# Substitutions in an antibody Fv against DOPA 4,5-dioxygenase

The target is DOPA 4,5-dioxygenase: MNDKAAPYHAHIYYTLAHRAVAEDLHRRLGELKEAAGIAPILFVGQLRDRKVGPHPIPQFEIHFTKEKLGVIVPILESSGLTALVHPLTDDDLADHTSLAQWIGEPIELDLAPLDPPGMNKGVARFGKTDF

The starting heavy (HC) and light (LC) chains, each numbered sequentially: VH: EVQLVQSGAEVKKPGASVKVSCKASGYVSEIYMSHWVRQAPGQGLEWIGGILTFLGVAKYRRKFQGRVTMTADTSTSTVYMELSSLRSEDTAVYYCTRKELDFFTYYFDYWGQGTLVTVSS VL: DVQVTQSPSSLSASVGDRVTITCRSSQSVRNFFGLYMLSWYLHKPGKAPQLLIYGASNRASGVPDRFSGSGSGTDFTLTISSLQPEDFATYYCLQKSYRGWTFGQGTKVEIK

Folding the sequences together gives this model.
């Protein structure tokens, strides 16, 4: 908790049957990103209706810094959707496992496409793109 | 500074409902959680539930589930708590309080003045 | 299911005394981010509760340094190093858990 600027991702999962719930949350988070004053979100990714990377079901991601966890986590806890919250470090596997926090029921991730230690491409993408 | 101003005291009969309001004045964040806490005579503080105003979603303590409804009107910076099927045990001072969302710590730092609800036959 | 127990339920003390109040939770109050989700409040009749300590050990703004909090895991302590006339009140700990928020039963500090 000492590095307030440390990068974080959250992935918000949905099913196609409940896509409308995810669409509404996605829109609201986009509004929050654009709000004047203290904007807690740096990036809101696209709704990805199929498997992408380690994520076996539909999801979208948001990027924010560690100091914003106090705003983001309560929003996700209240959303009714499963979410994965993790830091971005040199260790992509640890980020998605031992360093991750689940909101709602955890989902079994596909760990095979994760980057090798020291080669986490997610770090370069932070604040810029979701893939 | 932020002040939370609650509606006035209420006297109700068993079986009735009560709706207490809590209006924030001064500068307020657009994203916060509002909570309700009560204290019955001779008893300790008791959390009832809370609402995240950004999403309009509430959570309630299990013993109040089905009897309590919390709502928010963001245009007037006002939150409401309605408690139905009132019993004499619901006689209490009801406080609204606000949770700061800017940090990892979870605590209640702003409180309303309290609303006395008396349930008597 | 989370239970939060304060001890003692009440105590009598004189101005200048050191007062210690404990709070025990039936479950760990620390999340995996390392946050202690425990706070302490002072409450006087006719007034709203007042935050004293957050994150187990951090004093809120304007709270005198005679108030201190400590502890870890499931066991926490509020200490008043030298009791003042304005400190006669009821004290509560508050824990956040997955089921919501739970206050301890309270500790009434009375003048001897």
């Amino acid at each position: 908790m000492n590095d307030k600027a440390a990068p974080y991702h959250a992935h918000i999962y949905y099913t196609l049957a409940h896509r409308a719930v995810a669409e509404d949350l996605h829109r609201r988070l986009g509004e929050l990103k654009e709000a004047a004053g203290i904007a807690p979100i740096l990036f809101v990714g696209q709704l990805r209706d199929r498997k992408v990377g380690p994520h076996p079901i539909p999801q979208f991601e948001i990027h924010f810094t560690k100091e914003k966890l106090g705003v983001i986590v309560p929003i996700l806890e209240s959303s009714g959707l499963t979410a994965l919250v993790h830091p971005l470090t040199d260790d992509d596997l640890a980020d998605h496992t031992s360093l991750a926090q689940w909101i709602g029921e955890p989902i079994e991730l596909d760990l095979a496409p994760l980057d090798p230690p020291g080669m986490n491409k997610g770090v370069a993408r932070f604040g810029k793109t979701d893939f | 500074e932020v002040q939370l101003v609650q509606s006035g005291a209420e006297v109700k009969k068993p079986g009735a409902s009560v709706k207490v309001s809590c209006k924030a004045s001064g500068y307020v964040s657009e994203i916060y959680m509002s909570h309700w806490v009560r204290q019955a005579p001779g008893q300790g503080l008791e959390w009832i539930g809370g609402i995240l105003t950004f999403l309009g979603v509430a959570k309630y303590r299990r013993k109040f589930q089905g009897r309590v409804t919390m709502t928010a009107d963001t245009s007037t910076s006002t939150v409401y708590m309605e408690l139905s099927s009132l019993r004499s045990e619901d006689t209490a001072v009801y406080y609204c309080t606000r949770k700061e969302l800017d940090f990892f710590t979870y605590y209640f730092d702003y409180w309303g003045q309290g609303t006395l609800v008396t349930v008597s036959s | 299911d989370v239970q939060v127990t304060q001890s003692p339920s009440s105590l009598s003390a004189s101005v200048g005394d050191r007062v210690t109040i404990t709070c025990r939770s039936s479950q760990s109050v620390r999340n995996f981010f390392g946050l202690y989700m425990l706070s302490w409040y002072l409450h006087k009749p006719g007034k709203a509760p007042q935050l004293l300590i957050y994150g187990a050990s951090n004093r809120a703004s304007g709270v005198p340094d005679r108030f201190s909090g400590s502890g870890s895991g499931t066991d926490f302590t509020l200490t008043i190093s030298s009791l003042q006339p304005e400190d006669f009140a009821t004290y509560y700990c508050l824990q956040k858990s997955y089921r919501g928020w739970t206050f301890g039963q309270g500790t009434k500090v009375e003048i001897k």

Nothing here is measured experimentally; all structures and binding effects are model predictions.

## Round 1: HC Asp102Arg + HC Phe104Met

HC Asp102 grazes target Val71, and HC Phe104 rests against target Met1. Carrying these substitutions, the modelled complex appears less stable than the starting baseline. The variant cannot be placed reliably, so charge reversal and loss of the ring both remain possible causes.

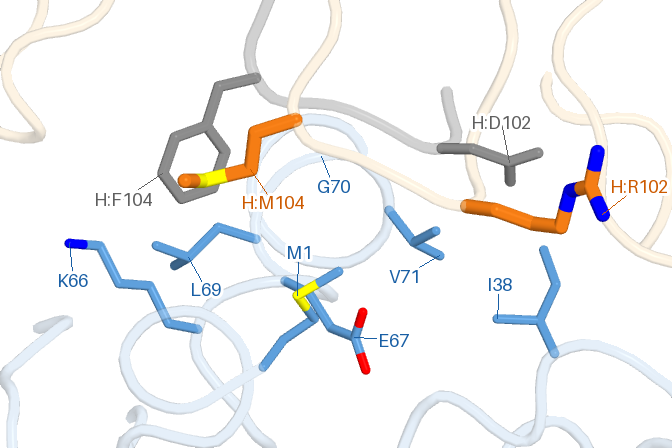
HC Asp102Arg + HC Phe104Met near target Met1 and Val71, with old side chains gray, new ones orange and target residues blue. Only one of the repeated predictions is pictured each time, with dashes for its possible hydrogen bonds; only those that persist from model to model count as bonds in the text.

## Round 2: HC Phe54Ala + HC Asp102His

HC Phe54 contacts target Arg28, Leu32 and Ile75, with a backbone hydrogen bond to Arg28; HC Asp102 skims target Val71. Predicted binding shows a loss relative to the baseline. The new geometry is uncertain, but alanine probably leaves a hydrophobic patch uncovered.

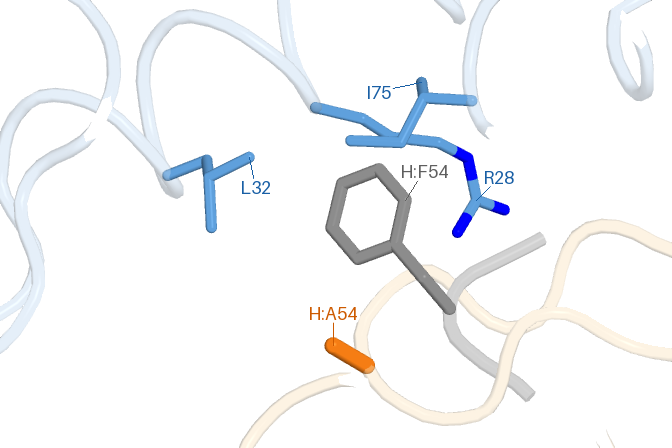
HC Phe54Ala beside target Arg28, Leu32 and Ile75.

## Round 3: HC Glu30Arg + HC Val57Thr

HC Glu30 has no persistent contact, and HC Val57 just reaches target Ser78. With this pair, the predicted hold tightens, and the variant becomes the baseline. HC Thr57 hydrogen-bonds to the backbone of target Ser78, while HC Arg30 finds no stable partner. The new hydroxyl plausibly helps, although its effect is not isolated.

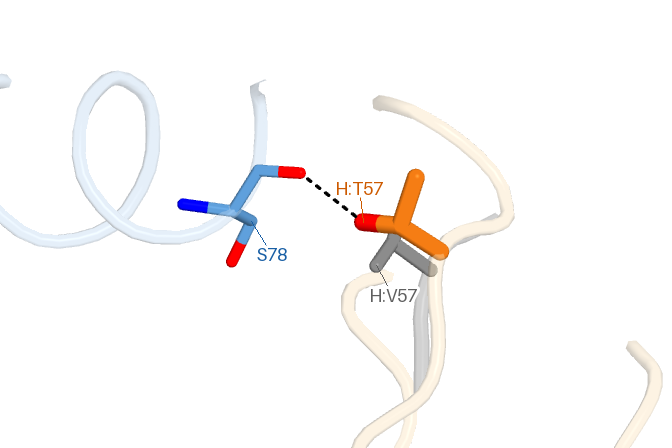
HC Val57Thr beside target Ser78.

## Round 4: HC Tyr106Phe + LC Phe32Ala

HC Tyr106 brushes target Val73, while LC Phe32 lies against target Leu69, Val73, Val85 and Gln101. This variant is predicted to bind far less tightly than the baseline. No dependable pose emerges, but removing the well-packed LC ring seems costlier than removing the HC hydroxyl.

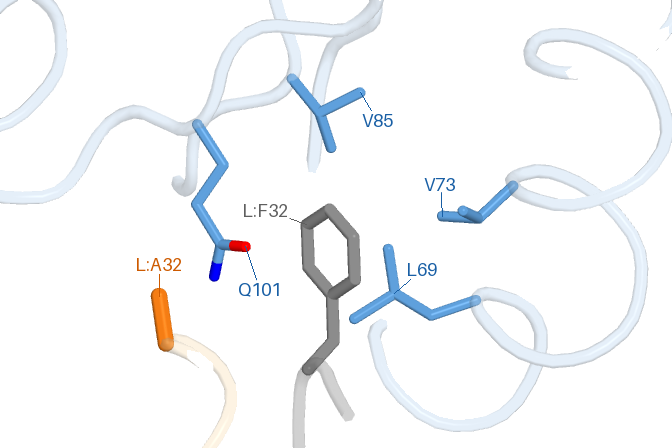
LC Phe32Ala overlaid on the baseline pose, with target Leu69, Val73, Val85 and Gln101.

## Round 5: HC Leu52Phe + HC Leu55Asp

Both leucines, in the second HC binding loop, cover Ile75 and Ser78 on a target helix; HC Leu55 also meets target Ser79. The substituted complex is computed to be much less stable. Its contacts are unresolved, though phenylalanine may crowd the helix and aspartate may bury an unpaired charge.

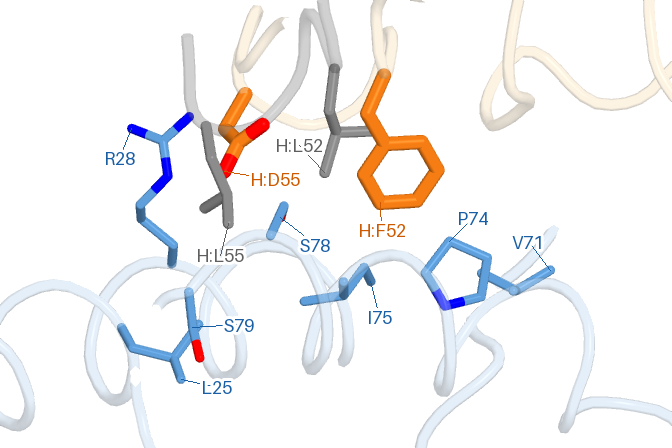
HC Leu52Phe + HC Leu55Asp near target Ile75, Ser78 and Ser79.

## Round 6: HC Leu101Thr + HC Phe104Tyr

HC Leu101 sits against target Pro74 and shares a backbone-to-backbone hydrogen bond with target Val71; HC Phe104 contacts target Glu67. The result for predicted binding is a large loss. No trustworthy arrangement is found, but the shorter, more polar threonine may cover proline poorly.

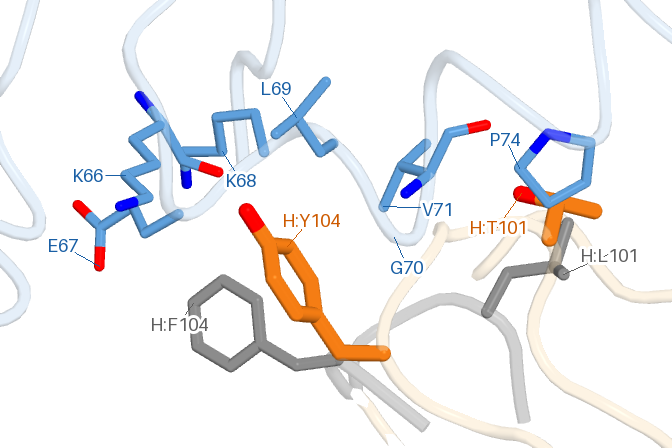
HC Leu101Thr + HC Phe104Tyr overlaid on the baseline pose, with target Glu67, Val71 and Pro74.

## Round 7: HC Leu55Val + HC Asp102Arg

HC Leu55 spans target Ile75, Ser78 and Ser79, and HC Asp102 lightly touches target Val71. With these substitutions, the modelled hold loosens sharply. The pose is doubtful; valine may lack leucine's reach, and arginine at HC 102 again accompanies a loss.

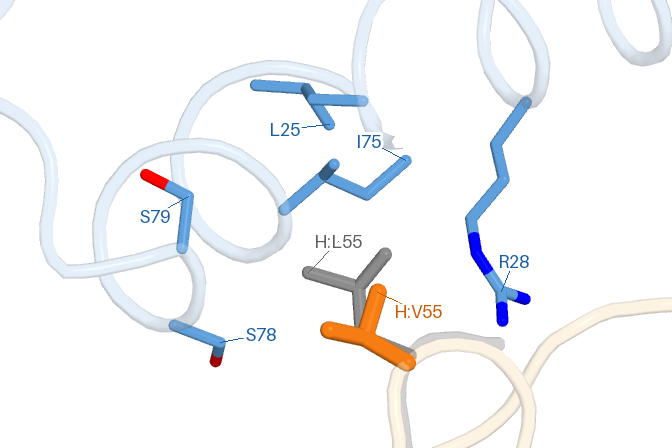
HC Leu55Val overlaid on the baseline pose, with target Ile75, Ser78 and Ser79.

## Round 8: HC Leu101Trp + HC Asp102Thr

HC Leu101 engages target Pro74 and the Val71 backbone, while HC Asp102 only grazes that valine. The variant is expected to bind much less tightly than the baseline. Its placement is unreliable, but tryptophan may be too bulky against the helix, and the lost negative charge may also matter.

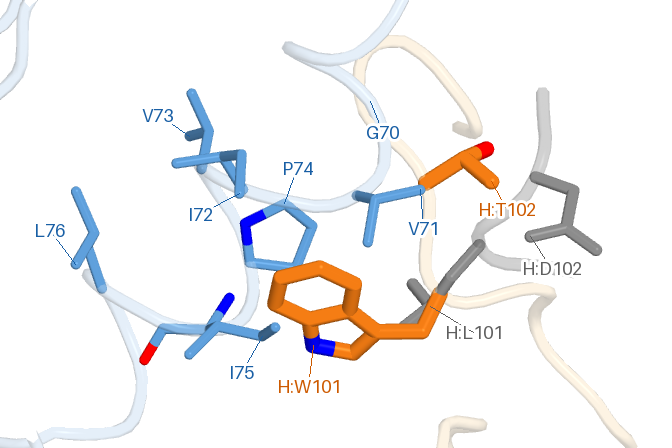
HC Leu101Trp + HC Asp102Thr overlaid on the baseline pose, with target Gly70, Val71 and Pro74.

## Round 9: LC Asn58Thr + LC Gly100Leu

Neither original residue, in the second and third LC loops, contacts the target consistently. Carrying both substitutions, the modelled complex appears more stable and becomes the baseline. Neither replacement makes a lasting contact, yet LC Phe32 gains a backbone hydrogen bond to target Gln101, and LC Lys96 a salt bridge with target Glu77. The effect seems indirect, perhaps because replacing glycine restrains its loop.

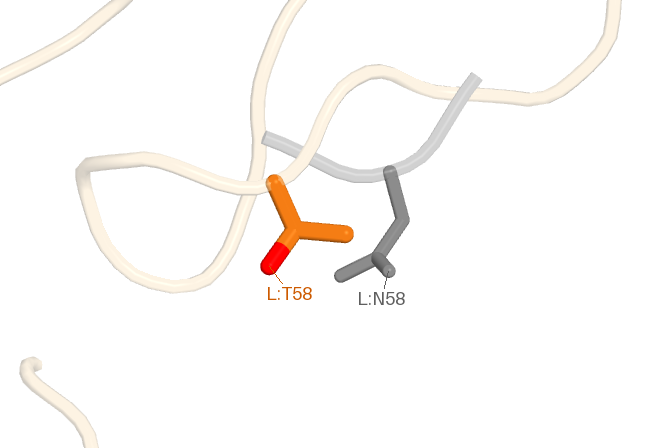
LC Asn58Thr, with no target residue close enough to draw.

## Round 10: HC Leu52Ile + HC Thr57Pro

HC Leu52 rests on target Ile75 and Ser78, and HC Thr57 hydrogen-bonds to that serine's backbone. Computed binding falls far below the baseline. Although the structure is uncertain, proline lacks the hydroxyl and could distort the loop, while isoleucine's branching could disturb packing.

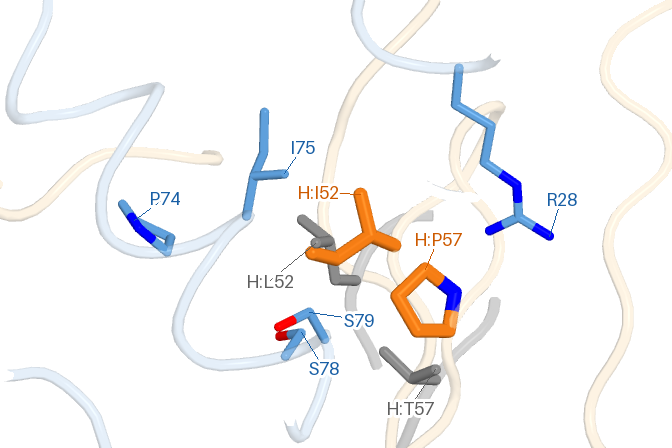
HC Leu52Ile + HC Thr57Pro near target Ile75 and Ser78.

## Round 11: HC Phe54Gln + HC Leu101Met

HC Phe54 covers target Arg28, Leu32 and Ile75, and HC Leu101 covers target Val71 and Pro74. With this pair, the predicted hold weakens greatly. No convincing pose remains; polar glutamine and flexible methionine may each fit these largely nonpolar surfaces less well.

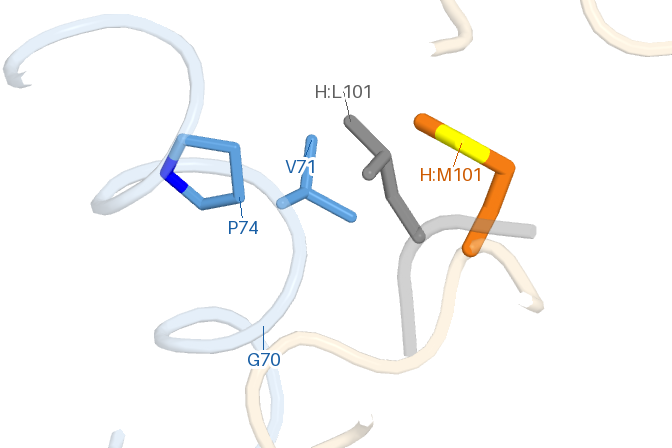
HC Leu101Met overlaid on the baseline pose, with target Gly70, Val71 and Pro74.

## Round 12: HC Val28Thr + HC Thr57Ser + HC Phe104Tyr + LC Phe33Leu

In this baseline, HC Val28 and HC Phe104 lack stable contacts, HC Thr57 bonds to the target Ser78 backbone, and LC Phe33 touches target Lys66 and Leu69. The variant is predicted to bind more tightly and becomes the baseline.

HC Ser57 keeps the hydrogen bond and also nestles against target Ser78, while LC Leu33 retains only target Lys66. HC Thr28 and HC Tyr104 remain unengaged, but LC Tyr98 gains a hydrogen bond to the target Glu77 backbone. A closer fit along the helix may explain the joint gain. Since HC Tyr104 is tolerated here, HC Leu101Thr is the likelier cause in round 6.

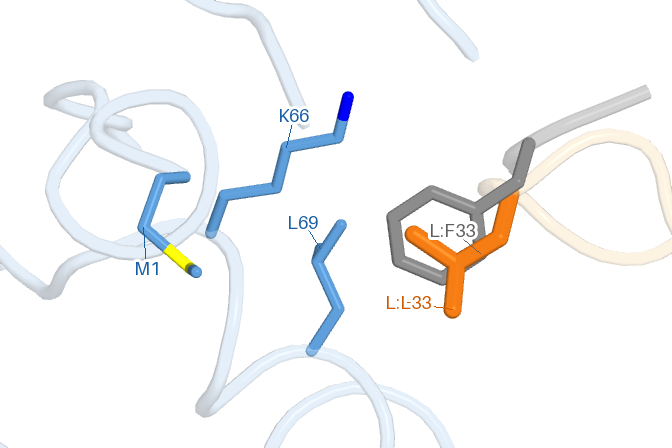
LC Phe33Leu near target Met1, Lys66 and Leu69.

## Round 13: HC Thr53Val + HC Asp102Glu

HC Thr53 has no regular target partner, and HC Asp102 now skims target Gly70. With both replaced, the computed complex appears more stable, giving a new baseline. HC Val53 remains without a partner, HC Glu102 keeps the negative charge and brushes target Val71, and HC Ile31 gains packing against that valine. Subtle loop repositioning may be responsible.

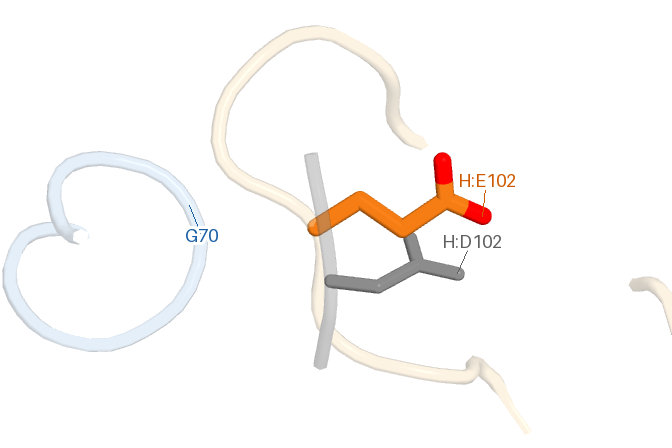
HC Asp102Glu beside target Gly70.

## Round 14: HC Ser57Asp + HC Tyr104Trp

HC Ser57 touches target Ser78 and bonds to its backbone; HC Tyr104 grazes target Gly70. Predicted binding shows a large loss against the baseline. HC Asp57 keeps the contact without the hydrogen bond, and HC Trp104 stays marginal. HC Ile31 loses target Ile75, and HC Leu55 loses target Leu25 and Ser79. Exchanging a hydrogen-bond donor for a carboxylate may unseat nearby packing.

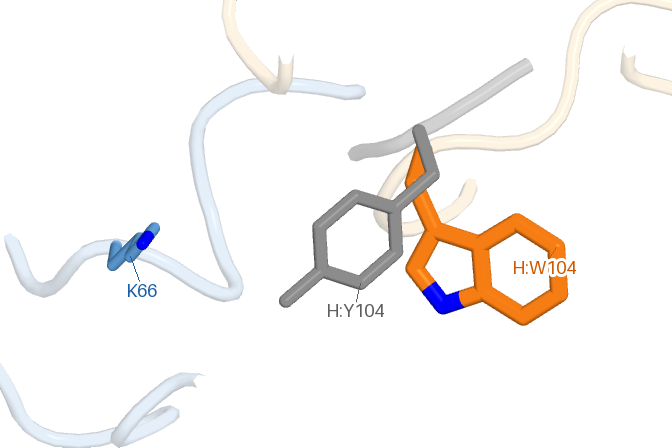
HC Tyr104Trp near target Lys66.

## Round 15: HC Ser34Thr + HC Ser57Thr + HC Phe103Tyr + LC Ser97Trp

Of the original residues, only HC Ser57 engages the target steadily, at Ser78. With these substitutions, the modelled hold loosens. HC Thr57 keeps the hydrogen bond but not the packing, and HC Leu55 loses target Ser79. HC Tyr103 reaches target Lys4, while the other replacements add no stable contact. Poorer helix packing may outweigh the added contact.

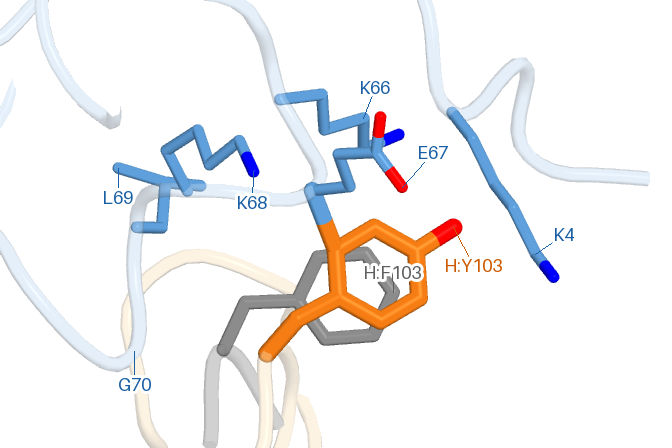
HC Phe103Tyr near target Lys4, Lys66 and Glu67.

## Round 16: HC Ser57Thr + HC Phe103Asn + LC Lys96Ser + LC Tyr98Ser

HC Ser57 engages target Ser78, and HC Phe103 has no steady partner. LC Lys96 forms a salt bridge with target Glu77, while LC Tyr98 lies against that glutamate and bonds to its backbone. The variant is predicted to bind far less tightly.

Both LC serines lose contact, HC Thr57 keeps only its hydrogen bond, and HC Asn103 stays unengaged. HC Leu55 loses target Leu25, and LC Phe32 loses target Val85. New HC Tyr104 packing against target Glu67 and an LC Arg99 hydrogen bond to target Ser78 apparently cannot compensate. Releasing target Glu77 is probably a major cost.

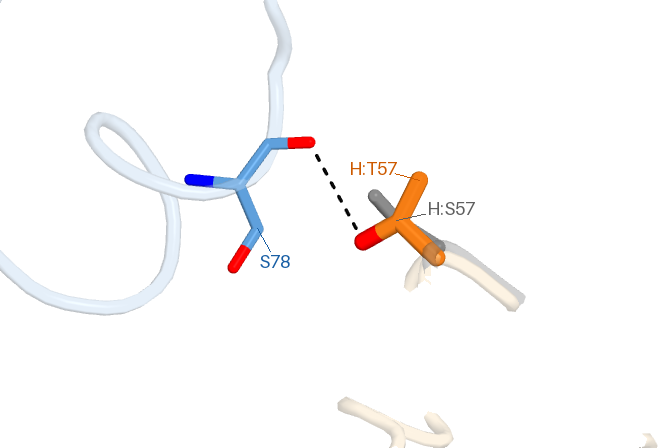
HC Ser57Thr beside target Ser78.

## The resulting design and the target's preferences

The best design comes from round 13, retains the changes accumulated through rounds 3, 9 and 12, and is predicted to bind far better than the start.

Its sequence: VH: EVQLVQSGAEVKKPGASVKVSCKASGYTSRIYMSHWVRQAPGQGLEWIGGILVFLGSAKYRRKFQGRVTMTADTSTSTVYMELSSLRSEDTAVYYCTRKELEFYTYYFDYWGQGTLVTVSS VL: DVQVTQSPSSLSASVGDRVTITCRSSQSVRNFLGLYMLSWYLHKPGKAPQLLIYGASTRASGVPDRFSGSGSGTDFTLTISSLQPEDFATYYCLQKSYRLWTFGQGTKVEIK

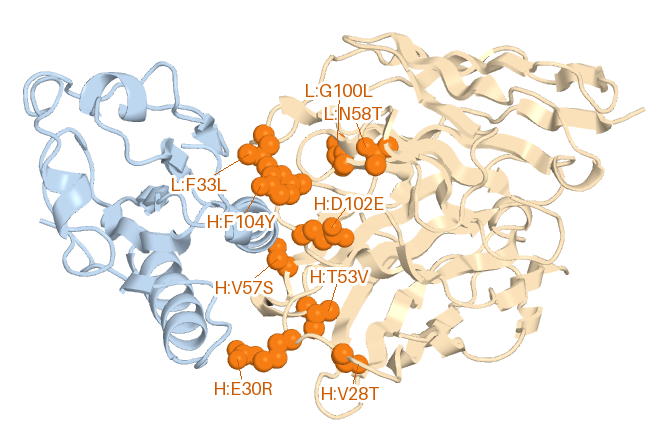
The final complex, with the target pale blue, the binder pale orange and side chains differing from the start as orange spheres.

Because substitutions always come in groups, individual preferences remain inferences. The predictions favor hydrophobic cover for the target helices: HC Ile31, Leu52, Phe54 and Leu55 around target Ile75, and HC Leu101 against target Val71 and Pro74. They also favor an aromatic LC Phe32 against target Val73, Val85, Gln101 and Ile103.

Around this core, they favor a small hydroxyl side chain at HC 57, preferably serine, for target Ser78, and LC Lys96 and Tyr98 for target Glu77. In the final model, HC Arg30 also forms a salt bridge with target Glu31. An acidic HC 102 appears preferable, although its marginal contacts do not explain why.

The predictions disfavor shrinking, enlarging or adding polarity to the core leucines and phenylalanines, placing proline or aspartate at HC 57, and removing the partners of target Glu77.